User: A helical tyrosine, cradled by a nanobody's framework phenylalanines, marks this site on the Peptidase C39 domain-containing protein from Pasteurellaceae.

Target: MKALQQGELDCLCGIYSIINAVYFVSNKKIKRKPLFNQLLLAYMNNWSIYDLLTNGLDLNQMKYLLNHTVKIHKQIKIEHPNIRLHSKIPSLISSHLKKQSNAIVLFSTNYHWSLIKGYDNEKLSLFDSCGINTIKISEILPNSLFYISFLPKE

Starting nanobody: EVQLVESGGGLVQPGGSLRLSCAASGFTDNIAMMGWFRQAPGQEREFVALIQVDIGMTDYSDSARGRFTISRDNAKNTVYLQMNSLKPEDTGVYFCAATEVEIDPRTRLSVYWGQGTQVTVSS

How do they meet?

Advisor: All structures and binding changes here are computed predictions, not observations. Numbering runs sequentially along each chain, with no antibody scheme. That tyrosine is target Tyr50, held by binder Phe37 and Phe47. The binder's CDR2 loop follows target Asn37 through Tyr50, while CDR3 reaches target Tyr16 and Arg32. Each variant is built on and compared with the incumbent, the best design so far.

User: Is binding enhanced by glutamate in place of binder Asp54 and arginine in place of Leu109?

Advisor: No, predicted binding is greatly diminished, so the start stays. There, Asp54 hydrogen-bonds to target Asn37 and Leu109 rests on target Leu12. The variant has no reliable pose, so contacts cannot show which replacement matters.

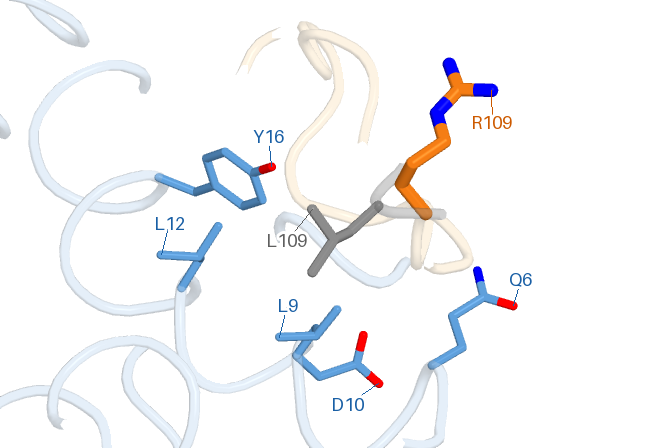
Arginine (orange) in place of binder Leu109 (gray), overlaid on the earlier pose, with target Asp10, Leu12 and Tyr16 in blue. These views use one predicted model apiece and draw its polar contacts as dashes; some don't hold up in repeat predictions, and the text doesn't count them.

User: Does phenylalanine in place of binder Met33 enhance binding?

Advisor: Yes, it greatly enhances predicted binding and gives a new incumbent. This CDR1 position keeps target Ile49 and Leu53 and adds Leu40, so the ring probably fills that hydrophobic patch better. CDR3 gains contacts with target Tyr16, although hydrogen bonds to target Lys33 and Asn37 disappear.

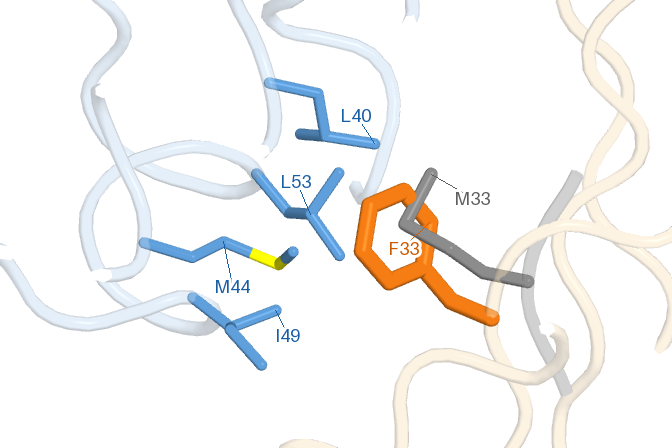
Phenylalanine in place of binder Met33, with target Leu40, Ile49 and Leu53.

User: Tryptophan in place of binder Gln52, phenylalanine in place of Val111: good idea or bad?

Advisor: Bad idea; predicted binding drops, and the incumbent stays. Trp52 adds target Asn37 and Leu41 to glutamine's partners, Leu40 and Met44, while position 111 still meets target Leu9. But the binder shifts and CDR3 loses its salt bridge and hydrogen bonds to target Arg32, perhaps the price of extra bulk.

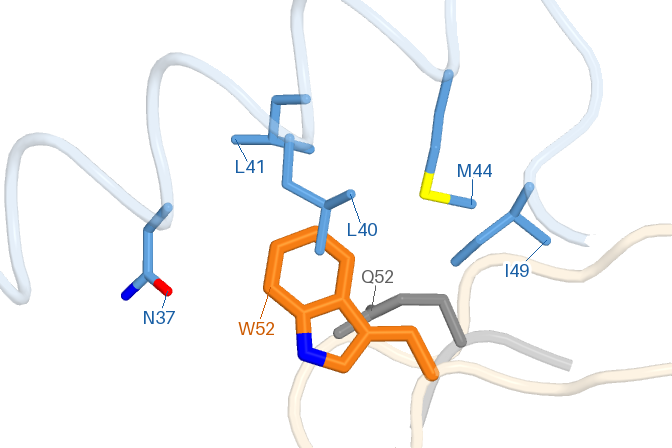
Tryptophan in place of binder Gln52, with target Asn37, Leu40, Leu41 and Met44.

User: Do valine in place of binder Phe33, glycine in place of Thr107 and tryptophan in place of Leu109 hurt binding?

Advisor: Yes, they badly hurt predicted binding and are discarded. Val33 retains only target Ile49, and Gly107 merely grazes target Tyr16, where threonine sits snugly. Trp109 adds target Cys11, Cys13 and Cys130, but binder Ile103 loses target Tyr16, Ile19 and Phe36. The lost packing plausibly outweighs the gain.

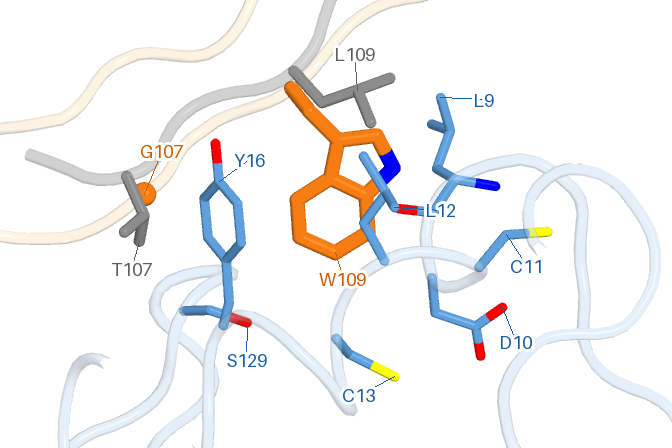
Tryptophan and glycine in place of binder Leu109 and Thr107, with target Leu12, Cys13 and Tyr16.

User: Against the incumbent, does binding improve with leucine in place of binder Thr58 and lysine in place of Ile103?

Advisor: No, computed binding declines steeply, and neither is kept. Thr58 only brushes target Ile49, whereas Ile103 nestles among target Tyr16, Ile19, Arg32, Lys33 and Phe36. Lysine may suit that greasy, positively charged setting poorly, but the variant has no dependable pose and neither replacement is tested alone.

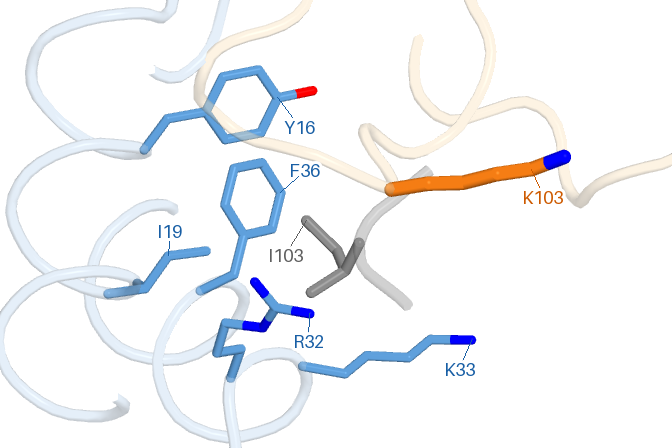
Lysine in place of binder Ile103, overlaid on the earlier pose, with target Arg32, Lys33 and Phe36.

User: Would binding be better or worse with tryptophan in place of binder Tyr112?

Advisor: Neither, it is expected to be similar, so Tyr112 stays. This CDR3 tyrosine has no lasting target contact. Tryptophan reaches target Ala3, which apparently adds little.

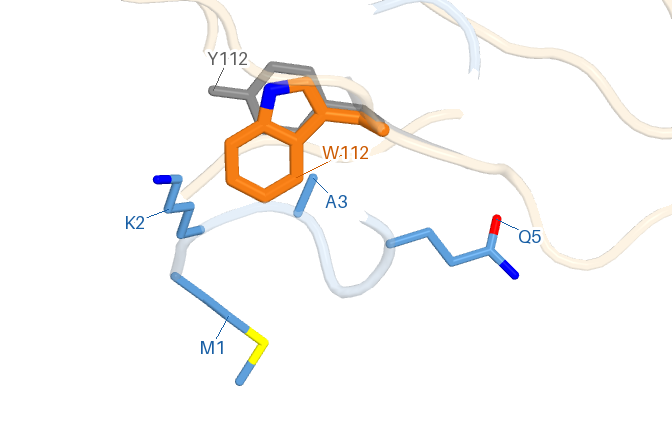
Tryptophan in place of binder Tyr112, with target Met1, Ala3 and Gln5.

User: Is binding enhanced by leucines in place of binder Val101 and Arg108?

Advisor: No, modelled binding is sharply diminished, and the incumbent stands. Val101 lies against target Tyr16 and Phe36, and the Arg108 backbone hydrogen-bonds to that tyrosine. Leucine might crowd position 101, but without a trustworthy pose the cause remains open.

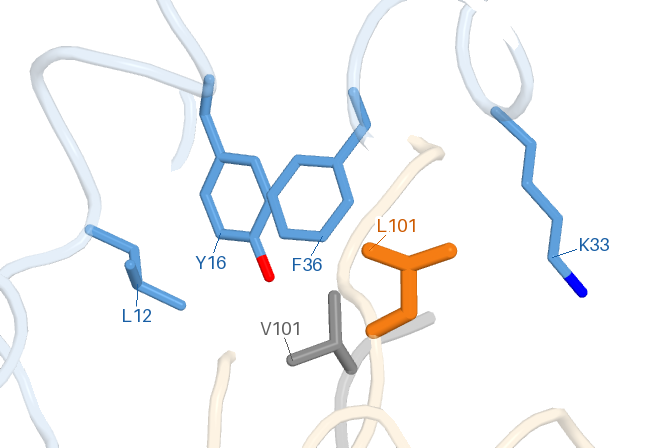
Leucine in place of binder Val101, with target Tyr16 and Phe36.

User: Does phenylalanine in place of binder Ser110 enhance binding?

Advisor: No, it reduces predicted binding, so serine stays. Ser110 has no stable target contact, and the ring only skims target Leu53. The binder moves, gaining hydrogen bonds to target Asn37 but losing packing against target Leu9, Met44 and Ile49, seemingly a poor trade.

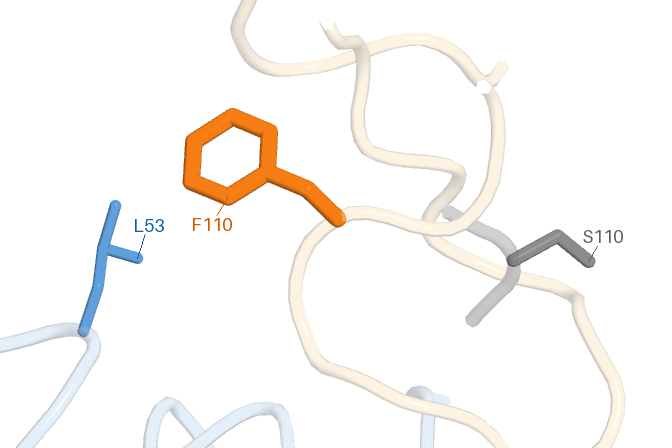
Phenylalanine in place of binder Ser110, with target Leu53 and the old binder overlaid on the new pose.

User: Tyrosines in place of binder Phe33 and Ser110, aspartate in place of Thr107: good idea or bad?

Advisor: Bad idea; predicted binding plunges, and none is kept. No convincing pose emerges. Phe33 faces target Leu40, Ile49 and Leu53, and Thr107 meets target Tyr16, so added polarity could be costly at either, as could bulk at position 110.

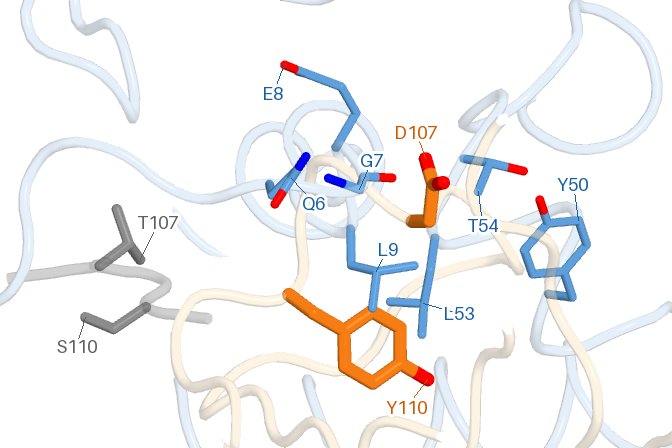
Aspartate and tyrosine in place of binder Thr107 and Ser110, overlaid on the earlier pose, with target Leu9, Tyr50 and Leu53.

User: Does asparagine in place of binder Asp59 hurt binding?

Advisor: Yes, it severely hurts predicted binding, so aspartate stays. This CDR2 carboxylate hydrogen-bonds to target Ser48 and the backbone of Ile49 and Tyr50, at the start of a helix, where negative charge is generally favorable. Asparagine is similar in size but neutral and yields no reliable pose, suggesting that the carboxylate itself matters.

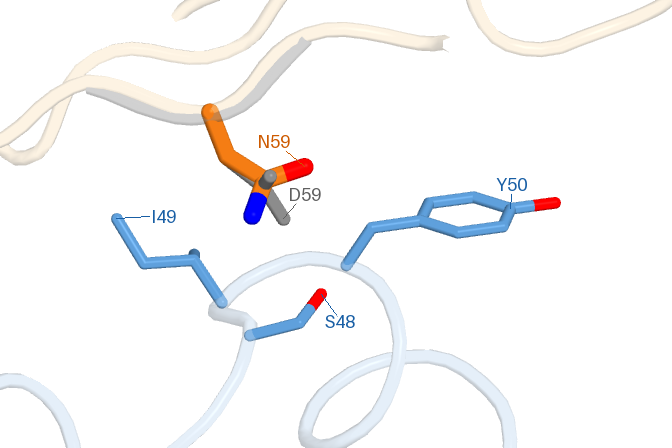
Asparagine in place of binder Asp59, overlaid on the earlier pose, with target Ser48, Ile49 and Tyr50.

User: Does binding improve on the incumbent's with leucine in place of binder Phe33 and valines in place of Leu50 and Met57?

Advisor: No, computed binding declines, and the incumbent holds. Leu33 leaves the ring's patch for target Phe36, Val50 trades target Tyr50 for Leu53, and Val57 keeps target Met44. The binder resettles and its Asp59 loses the hydrogen bond to target Ser48, so the smaller side chains may seat it less well.

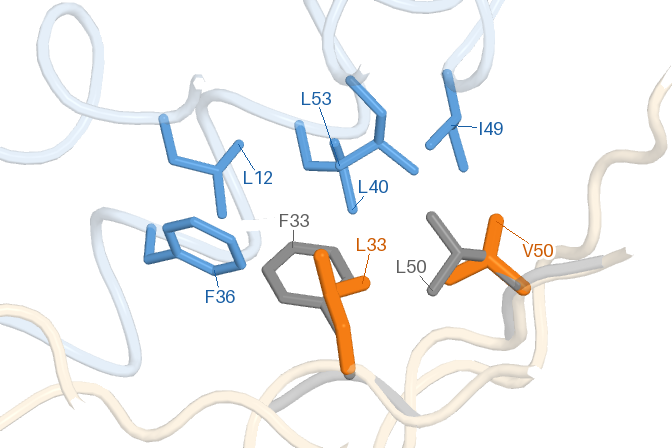
Leucine and valine in place of binder Phe33 and Leu50, with target Phe36, Ile49 and Leu53 and the old binder overlaid on the new pose.

User: Would binding be better or worse with glycine in place of binder Asp59?

Advisor: Far worse, by prediction, so Asp59 remains. Glycine has no side chain to hydrogen-bond with target Ser48 or the neighboring backbone, which likely explains why no clear pose forms.

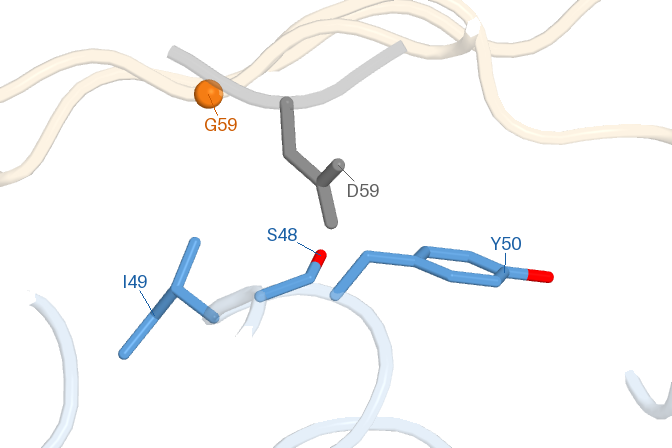
Glycine in place of binder Asp59, with target Ser48, Ile49 and Tyr50.

User: Is binding enhanced by leucine in place of binder Ile103, glycine in place of Asp104 and proline in place of Thr107?

Advisor: Yes, predicted binding is enhanced, and all three carry forward. Leu103 keeps most of isoleucine's contacts but loses target Ile19 and a backbone bond to target Arg32. Gly104 exchanges a salt bridge with that arginine for a backbone hydrogen bond to target Asn20, and Pro107 adds target Ser129 to Tyr16. The pose shifts, and binder Asp54 engages target Lys33 and Asn37. Glycine and proline may reshape CDR3, but no replacement can be credited alone.

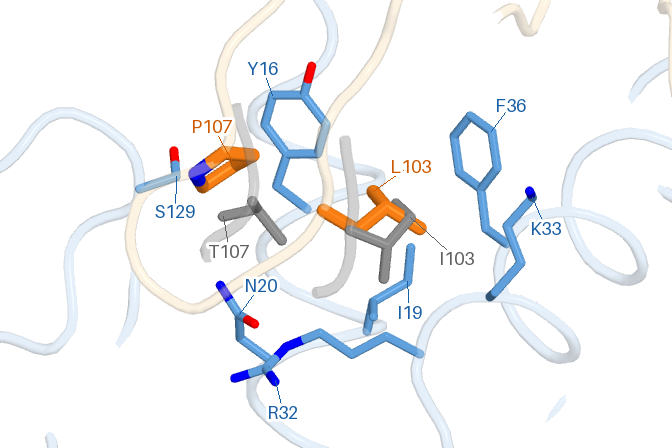
Leucine and proline in place of binder Ile103 and Thr107, with target Tyr16, Arg32, Phe36 and Ser129.

User: Do valine in place of binder Gln52 and leucine in place of Ile55 enhance binding?

Advisor: Yes, they greatly enhance predicted binding, making this variant the incumbent. Position 52 moves from target Leu40 to Met44, and position 55 extends from target Leu41 to Asn37 and Leu40 as well. Binder Ala32 and Leu50 gain target Phe36 and Tyr50, respectively. A less polar CDR2 plausibly suits this hydrophobic helix face.

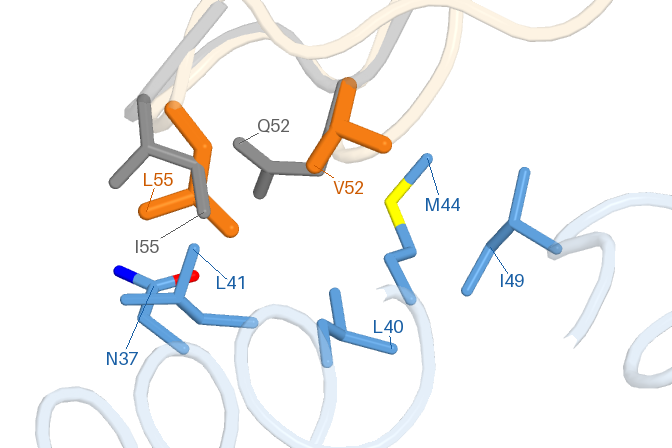
Valine and leucine in place of binder Gln52 and Ile55, with target Asn37, Leu40, Leu41 and Met44.

User: Isoleucine in place of binder Leu55, arginine in place of Leu109, threonine in place of Ser110: good idea or bad?

Advisor: Neither, really. Predicted binding holds steady, and the incumbent stays. Ile55 keeps leucine's partners, and Thr110 loses a faint touch on target Gln6. Arg109 gives up target Leu12 but forms a salt bridge with target Asp10 and a hydrogen bond to the target's Leu53 backbone, possibly an even exchange.

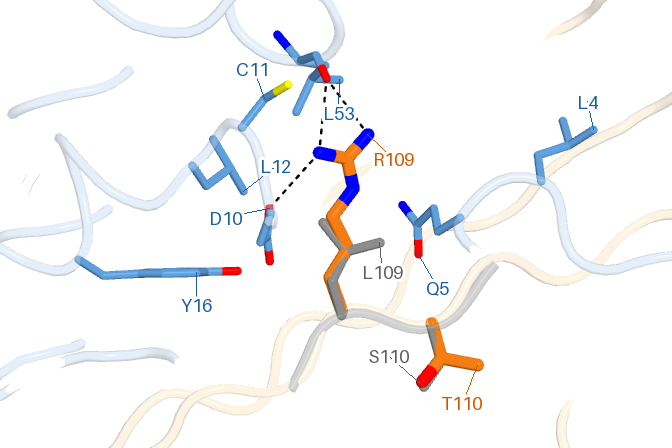
Arginine and threonine in place of binder Leu109 and Ser110, with target Asp10, Leu12 and Leu53.

User: Does isoleucine in place of binder Leu55 hurt binding by itself?

Advisor: No, modelled binding is essentially unchanged, and leucine stays. Both isomers contact target Asn37, Leu40 and Leu41. This points to binder Val52 as the main source of the earlier paired gain.

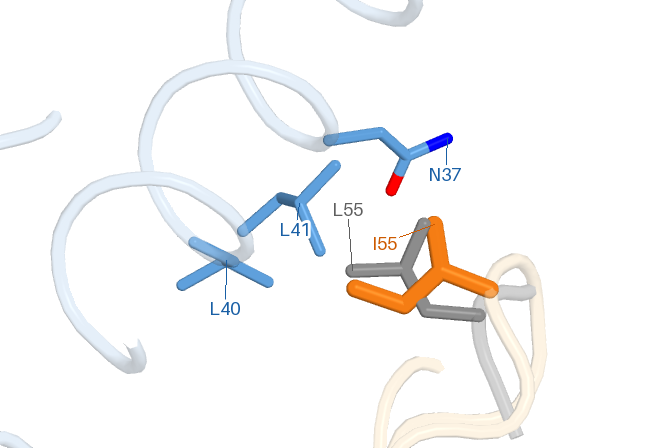
Isoleucine in place of binder Leu55, with target Asn37, Leu40 and Leu41.

User: Compared with the incumbent, does binding improve with tyrosine in place of binder Phe33 and alanine in place of Pro105?

Advisor: No, predicted binding declines greatly, and both are dropped. Tyr33 adds target Ile49 to Leu40 and Leu53, while Ala105 keeps target Phe127 and gains a backbone bond to target Asn20. Those contacts do not explain the fall, though others with target Lys33, Phe36 and Tyr50 vanish. A buried hydroxyl or a looser CDR3 could be responsible.

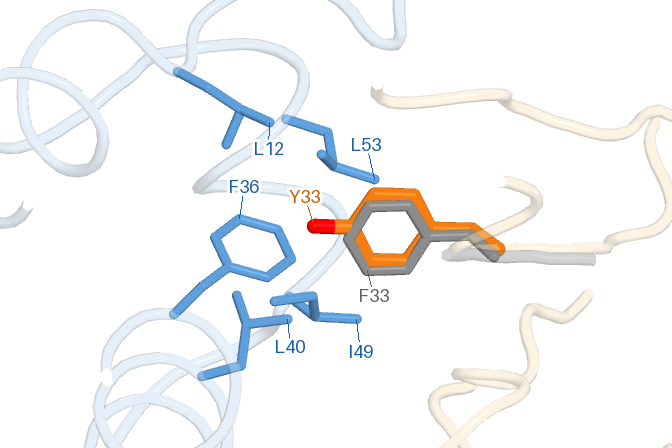
Tyrosine in place of binder Phe33, with target Leu40, Ile49 and Leu53.

User: Would binding be better or worse with isoleucine in place of binder Asp59 and glycine in place of Arg106?

Advisor: Much worse, as computed, so the incumbent remains. Ile59 touches target Met44 and Ile49 but cannot make aspartate's hydrogen bonds, and Gly106 loses arginine's contact with target Cys130 and Gly131. Both losses may contribute.

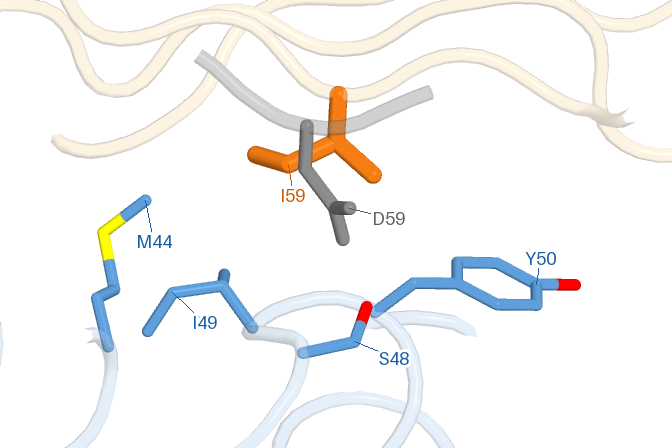
Isoleucine in place of binder Asp59, with target Met44, Ser48, Ile49 and Tyr50.

User: Which design ranks highest overall?

Advisor: The one carrying Phe33, Val52, Leu55, Leu103, Gly104 and Pro107, which is predicted to bind far better than the start.

Its sequence: EVQLVESGGGLVQPGGSLRLSCAASGFTDNIAFMGWFRQAPGQEREFVALIVVDLGMTDYSDSARGRFTISRDNAKNTVYLQMNSLKPEDTGVYFCAATEVELGPRPRLSVYWGQGTQVTVSS

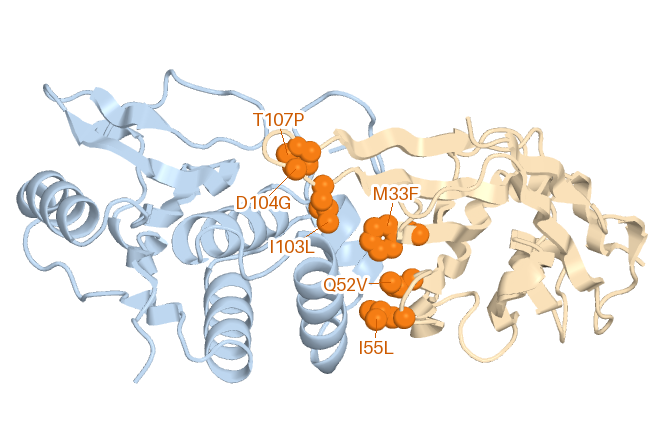
The final complex, with the target pale blue, the binder pale orange and side chains that differ from the start as orange spheres.

User: What does this target want from a binder?

Advisor: The predictions favor hydrophobic packing beside a charged anchor. Binder Asp59 is that anchor, bonding to target Ser48 and the adjacent backbone. Phenylalanine suits binder position 33, against target Leu40 and Leu53, while the framework's Phe37 and Phe47, never varied, hold target Tyr50. Along the target helix from Asn37 to Met44, the binder does best with a small nonpolar residue at 52 and either leucine or isoleucine at 55.

In CDR3, the predictions favor Leu103, Gly104 and Pro107 as a set, joining Val101 around target Tyr16. Binder position 109 can take leucine or, in at least one setting, arginine.

They argue against removing the binder's carboxylate at 59 or putting a ring at 110. Variants with a smaller or hydroxyl-bearing residue at 33, tryptophan at 52 or lysine at 103 also fare poorly, though each carries other replacements that may share the blame.